Biochemist: The target is a DtxR family iron (metal) dependent repressor from Eubacteriales, with this sequence: MDNNTITPSLENYLKTIYLLHKADSSVRLIDIAERMSVSKPSANRAVAELSEKGFVEHEKFGPIRLTDQGIATAQKLLAKFDTIKRFLMNVLKLSEALAVSEACVLEHTIQDVTLNQMAALI

The starting binder is this nanobody: EVQLVESGGGLVQPGGSLRLSCAASGRTVNAYSMGWFRQAPGKGRELVASISWDGGSTYYPDSVEGRFTISRDNAKRMVYLQMNSLRAEDTAVYYCAALLSFGGGPGYRYWGQGTQVTVSS

Modelled complex:
Amino acid sequence: MDNNTITPSLENYLKTIYLLHKADSSVRLIDIAERMSVSKPSANRAVAELSEKGFVEHEKFGPIRLTDQGIATAQKLLAKFDTIKRFLMNVLKLSEALAVSEACVLEHTIQDVTLNQMAALI
Amino acid sequence: EVQLVESGGGLVQPGGSLRLSCAASGRTVNAYSMGWFRQAPGKGRELVASISWDGGSTYYPDSVEGRFTISRDNAKRMVYLQMNSLRAEDTAVYYCAALLSFGGGPGYRYWGQGTQVTVSS
Repeated sequence: MDNNTITPSLENYLKTIYLLHKADSSVRLIDIAERMSVSKPSANRAVAELSEKGFVEHEKFGPIRLTDQGIATAQKLLAKFDTIKRFLMNVLKLSEALAVSEACVLEHTIQDVTLNQMAALI
Repeated sequence: EVQLVESGGGLVQPGGSLRLSCAASGRTVNAYSMGWFRQAPGKGRELVASISWDGGSTYYPDSVEGRFTISRDNAKRMVYLQMNSLRAEDTAVYYCAALLSFGGGPGYRYWGQGTQVTVSS
């Protein structure tokens, strides 16, 4: 019943693919690997899993494209990440490095009510 | 590959203003959140402003809030730092940096060479 659940690592890949797509119409495995600081085989395995779960489409040797589900999910994840990061930096006065690290963890588990309260305090 | 080049530094009197520019290149550069850091002699680098990839979110530490404004123009691939009401403690080398925030570890991966800002009467 968890077909819509992906790992934190896969969520980060999905956000990355979305950002790269907004910056350029053609997303390549090398772009993902470089941005994620991982090997191309690791990026390829993540893309394949995202494709199997319906978030992206990747034809062999072709560009990676987001599905409507992929876009919607990435947008939600980016909004959650940004809200948490801004709360940790602006309200709790944490360093950016720590805020990014904590936001990456919290965004996968935080409930909407908590997130909304964080957003109200920014 | 992302490359960043700063300009606009110089000597300015206390209370004055200066606008720093960062020319960014690379096919994916518009996908990066961007920041301005400064480093005074004998001190570590300090974040003074950051801006999200689309310009929708900004951050400033208390030491510069209300005086510094970061902006970006993705069509021109430029990031700016407007610095107003400058003080002697703002004297530093200022760096533009691109944030690598997902999966590969936190922090800024790409850095410019820096531009000197000196606030002195």

Structural biologist: All the structures and binding outcomes we discuss are computed predictions, not measurements.

Biochemist: Numbering each chain sequentially, the first trial is R27L. Binder Arg27, in CDR1, forms salt bridges with target Asp24 and Asp31, hydrogen-bonds to the Ser26 backbone and lies against Arg28. Does binding survive intact?

Structural biologist: No, it is predicted to weaken, so the starting design remains our baseline. The variant cannot be placed reliably, but leucine lacks the charge for those salt bridges, a likely cost.

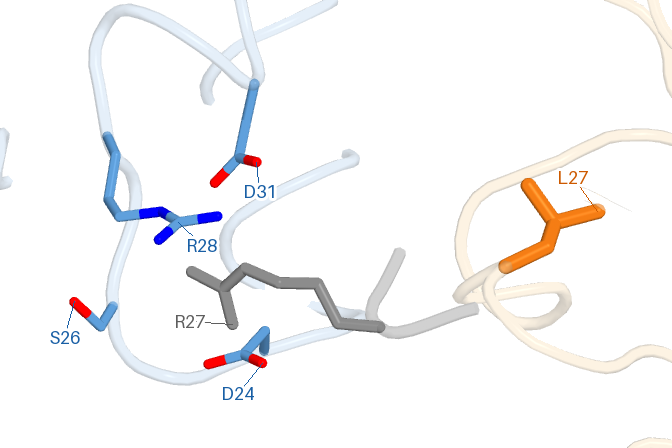
R27L overlaid on the earlier pose, with the old side chain gray, the new one orange, and target Asp24, Ser26, Arg28 and Asp31 blue. In every panel, a dashed line is a polar contact in that particular model; only those that persist from model to model count as bonds in the text.

Biochemist: What's the verdict on R27M, replacing the same salt-bridging arginine?

Structural biologist: Unfavorable: weaker predicted binding, again with an uncertain pose. A long, flexible side chain apparently cannot substitute for arginine's charged tip.

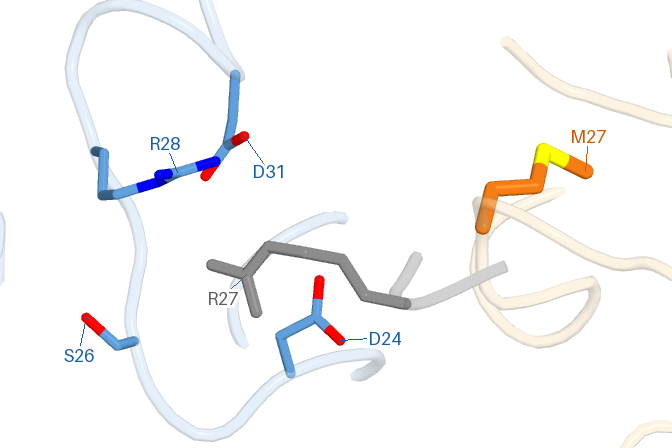
R27M with target Asp24, Ser26, Arg28 and Asp31.

Biochemist: In CDR3, Leu99 grazes target Lys85 and Glu96, while Gly104 shares a backbone hydrogen bond with target Met36. Weaker or stronger with L99I+G104P?

Structural biologist: Stronger in the predictions, making this the baseline. Ile99 rests against target Val100, and Pro104 has no persistent contact. Better packing or a stiffer loop could be responsible, but neither edit is tested alone.

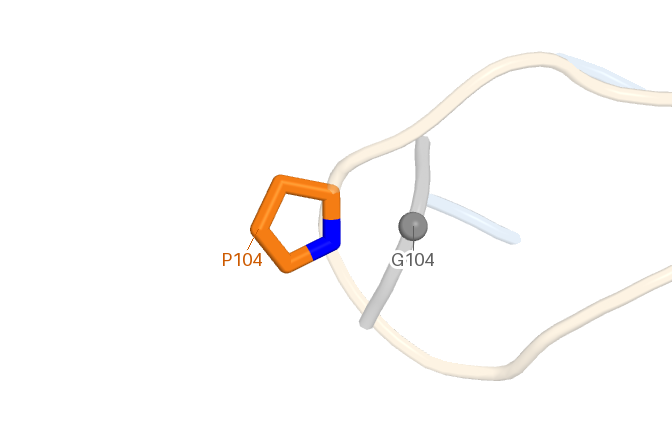
G104P, with the old binder overlaid on the new pose and no target residue near enough to draw.

Biochemist: Next is L100F+F102K+G103T+R109A. Leu100 contacts target Arg35, and Phe102 nestles among target Lys15, Leu19, Leu78 and Phe81. Gly103 skims target Cys104, and Arg109 skims target Glu34 and Ser37. Does binding survive intact?

Structural biologist: No, modelled binding weakens. Phe100 still meets target Arg35, Lys102 touches target Ser37, Thr103 reaches target Asn12, and Ala109 has no steady partner. Taking the ring at 102 out of a largely hydrophobic patch is a plausible cause, though the other edits may contribute.

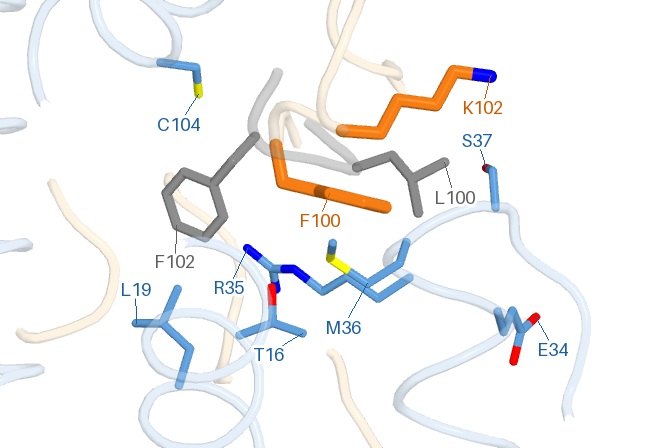
F102K and L100F, with target residues including Leu19, Arg35 and Ser37.

Biochemist: Ser50, in CDR2, hydrogen-bonds to target Glu96. What's the verdict on S50N?

Structural biologist: Unfavorable: computed binding is weaker. Asn50 keeps that bond and touches target Met89, while binder Ser57 gains a hydrogen bond to target Arg86. These contacts don't explain the decline.

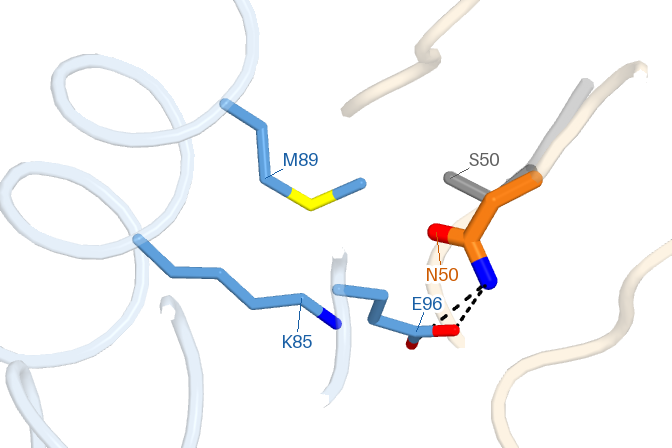
S50N with target Lys85, Met89 and Glu96.

Biochemist: S50N+S57R changes that serine along with Ser57, which hydrogen-bonds to target Asp82 and leans on Arg86. Weaker or stronger?

Structural biologist: Much weaker, by prediction, with no dependable pose. It fares worse than S50N alone, perhaps because it puts a bulky positive side chain beside target Arg86.

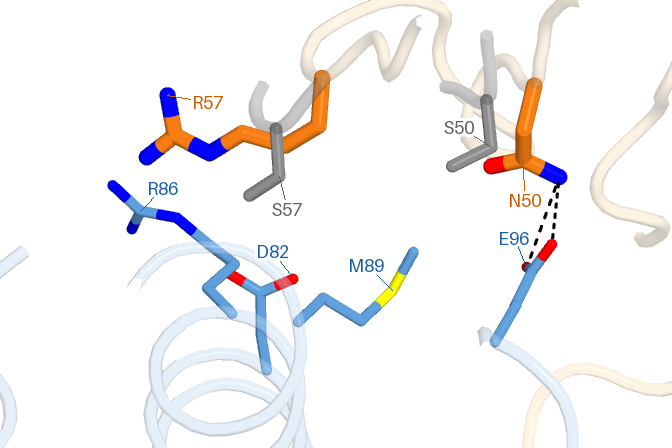
S57R and S50N with target Asp82, Arg86, Met89 and Glu96.

Biochemist: Back in CDR3, Ser101 only brushes target Arg35 and Val100. Does binding survive S101D intact?

Structural biologist: Yes, and it is predicted to improve greatly, giving a new baseline. Asp101 sits against target Phe81 and forms a salt bridge with Lys85, which probably outweighs repulsion from nearby Glu96. Binder Pro106 also meets target Val100, and binder Arg109 hydrogen-bonds to the backbone of target Arg35, although binder Tyr32 loses contact with that arginine.

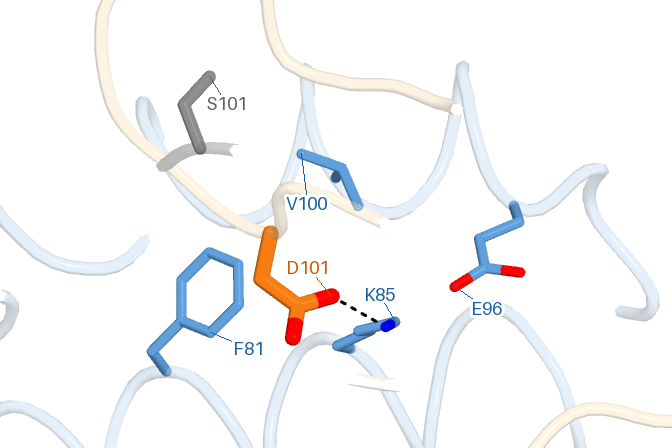
S101D, with the old binder overlaid on the new pose, beside target Phe81, Lys85, Glu96 and Val100.

Biochemist: Now S33T+S50N+L100A+G105L, spanning all three CDRs. Ser33 and Gly105 lack steady contacts, Ser50 now just grazes target Glu96, and Leu100 rests on target Arg35. What's the verdict?

Structural biologist: Favorable: stronger predicted binding, so all four enter the baseline. Thr33 brushes target Lys85, Asn50 hydrogen-bonds to target Glu96, and Leu105 meets target Ser37. Ala100 hardly reaches target Arg35, but Tyr32 regains that contact, and Asp101 settles against target Lys85. No single edit can take the credit, yet the group includes one that hurt on its own earlier.

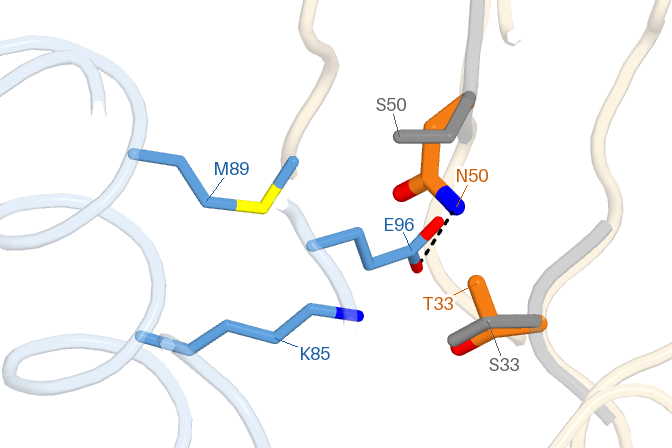
S50N and S33T with target Lys85, Met89 and Glu96.

Biochemist: Binder Asp101 holds target Lys85 and Phe81, while binder Phe102 contacts target Asn12, Lys15, Thr16, Leu19, Leu78 and Phe81. Weaker or stronger with D101I+F102G?

Structural biologist: Far weaker, as modelled. Ile101 still touches target Phe81 and makes a backbone hydrogen bond to Arg35, but the salt bridge is gone, and Gly102 makes only glancing contacts. The bridge between framework Asp62 and target Lys93 also disappears. Losing charge pairing and aromatic packing together probably accounts for the drop.

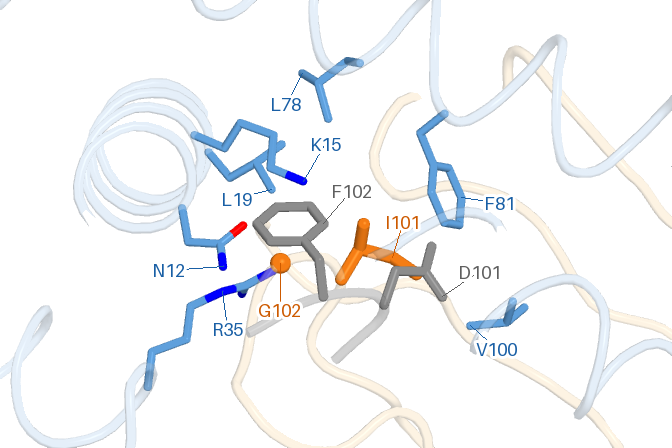
F102G and D101I, with target residues including Leu19, Arg35, Leu78 and Phe81.

Biochemist: Binder Asn50 hydrogen-bonds to target Glu96. Does binding survive N50Q intact?

Structural biologist: Yes, predicted binding is about the same, and the baseline keeps asparagine. Gln50 hydrogen-bonds to target Lys85 and Glu96, while binder Tyr108 loses its bond to that glutamate. The gain and loss may cancel.

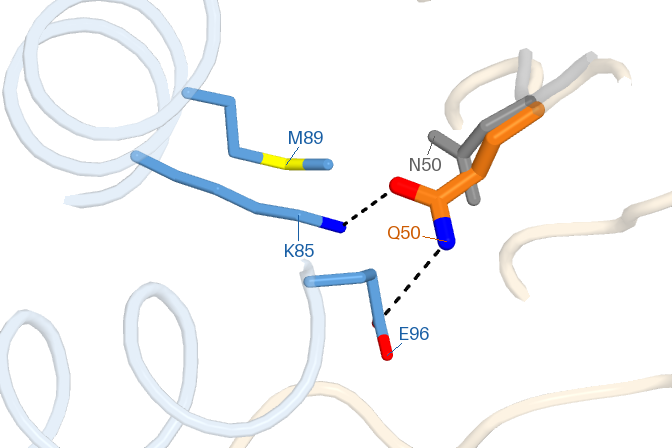
N50Q with target Lys85, Met89 and Glu96.

Biochemist: Pro106, in CDR3, lies against target Val100. What's the verdict on P106D?

Structural biologist: Favorable: computed binding strengthens, and this becomes the baseline. Asp106 merely skims target Ser37. Binder Pro104 takes over from Leu105 against that serine, and Ala100 closes in on target Arg35. The benefit may come from the loop resettling, since the aspartate finds no clear partner.

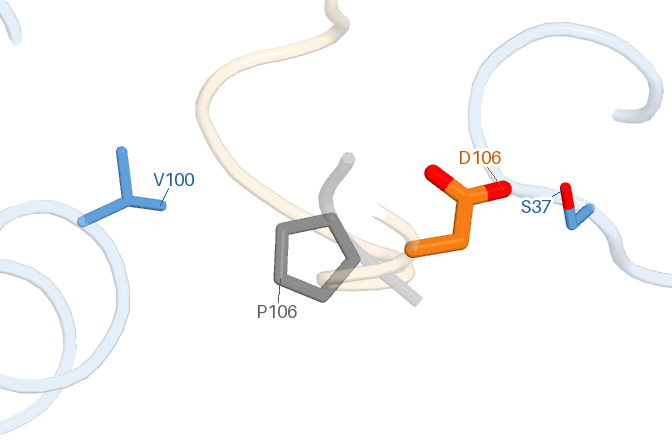
P106D with target Ser37 and Val100.

Biochemist: Tyr32, in CDR1, rests against target Arg35. Weaker or stronger with Y32D?

Structural biologist: Much weaker in the predictions, even though Asp32 forms a salt bridge with that arginine. Binder Thr28 loses its packing with target Asp31, as does Asp101 with target Lys85, and binder Thr58 loses its backbone hydrogen bond to target Asn90. The ring may help seat the whole binder in a way that a charge pair cannot.

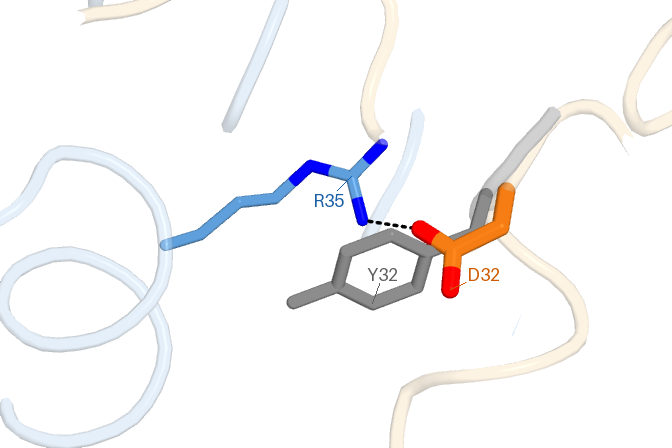
Y32D with target Arg35.

Biochemist: Asn50 now hydrogen-bonds to target Arg86 and Glu96, and N50S restores the original serine. Does binding survive intact?

Structural biologist: No, it is expected to weaken. Ser50 scarcely reaches target Met89 and Glu96, and Thr58 again loses its bond to target Asn90. Serine beats asparagine in the earlier baseline but loses here, so the value of the longer side chain seems to depend on the surrounding edits.

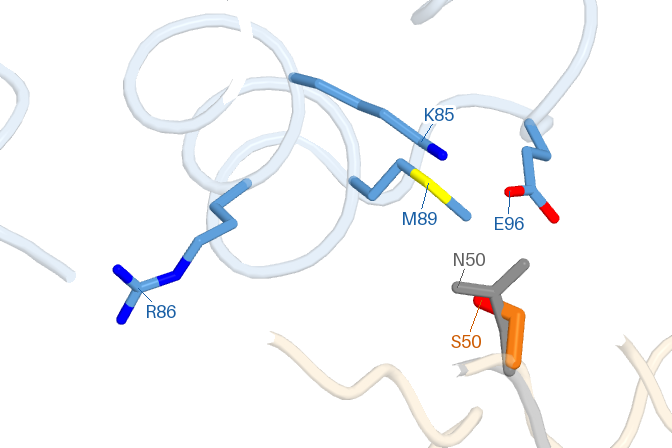
N50S with target Lys85, Arg86, Met89 and Glu96.

Biochemist: Consider Y32E+T33R+N50Y+S57D. Tyr32 contacts target Arg35, and Thr33 brushes target Lys85, Arg86 and Glu96. Asn50 bonds to target Arg86 and Glu96, while Ser57 bonds to target Asp82 and touches Arg86. What's the verdict?

Structural biologist: Unfavorable: far weaker predicted binding, without a trustworthy pose. Possible causes include losing the ring at 32 and placing Asp57 near the like-charged target Asp82, but the effects cannot be separated.

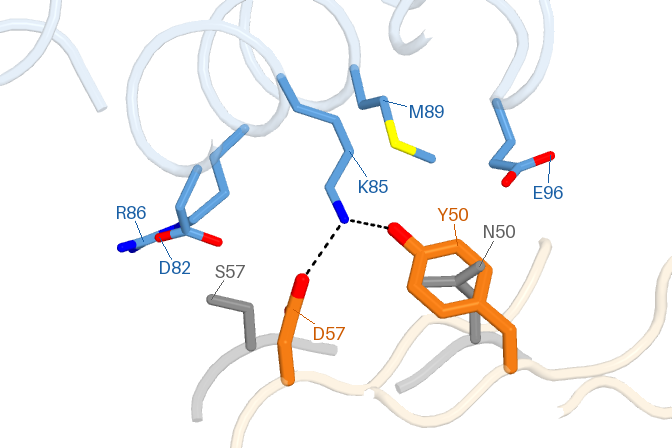
N50Y and S57D with target Asp82, Lys85, Arg86, Met89 and Glu96.

Biochemist: Arg27 bridges target Asp24 and Asp31. Thr33 lightly touches target Lys85, Arg86 and Glu96, Ile51 in CDR2 grazes target Arg86, and Asp106 skims target Ser37. Weaker or stronger with R27Y+T33D+I51W+D106E?

Structural biologist: Far weaker, by prediction, and the placement is too uncertain to read contacts. Losing Arg27 probably contributes, as its single replacements suggest, and the other edits may add to the damage.

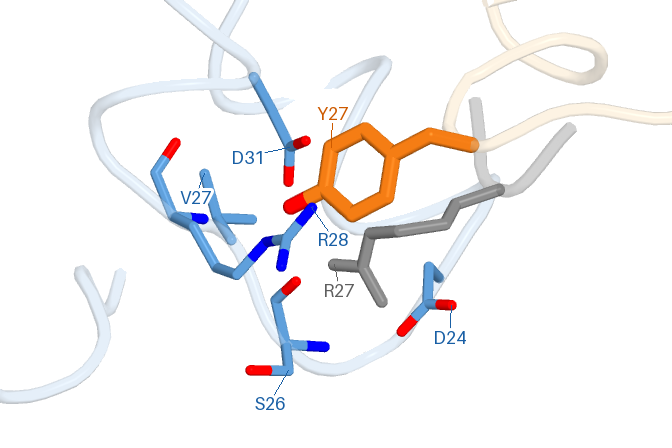
R27Y overlaid on the earlier pose, with target residues including Asp24, Arg28 and Asp31.

Biochemist: Which design comes out best overall?

Structural biologist: The baseline carrying S33T+S50N+L99I+L100A+S101D+G104P+G105L+P106D. It is predicted to bind far more strongly than the starting design, with a confidently modelled interface. Its sequence is: EVQLVESGGGLVQPGGSLRLSCAASGRTVNAYTMGWFRQAPGKGRELVANISWDGGSTYYPDSVEGRFTISRDNAKRMVYLQMNSLRAEDTAVYYCAAIADFGPLDGYRYWGQGTQVTVSS

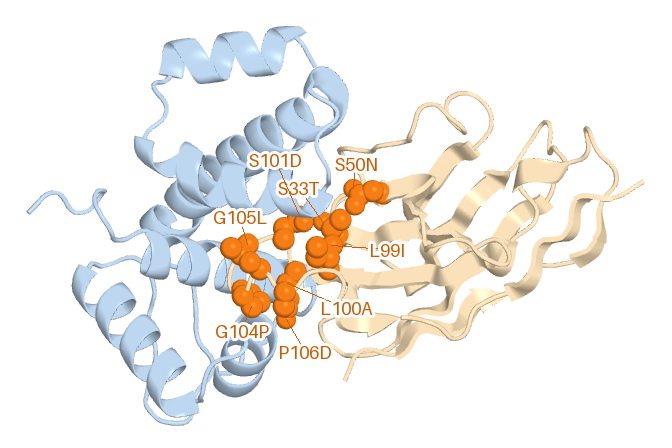
The whole final complex, with the target pale blue, the binder pale orange and side chains that differ from the start as orange spheres.

Biochemist: So what does this target want from a binder?

Structural biologist: The predictions favor complementary charges at particular sites: arginine at binder position 27 for target Asp24 and Asp31, and aspartate at 101 for target Lys85, the largest gain from a single edit. They also favor aromatic rings, with Tyr32 against target Arg35 and Phe102 among target Leu19, Leu78 and Phe81, although position 102 is only ever changed alongside others.

In CDR2, they favor a small polar serine at 57 and, once the other edits are present, an amide at 50 facing target Glu96. In CDR3, they prefer Ile99 and Pro104 as a pair, and aspartate over proline at 106.

They argue against uncharged replacements at 27, arginine at 57, and trading the aromatic rings for charged or tiny residues, even where the trade creates a salt bridge.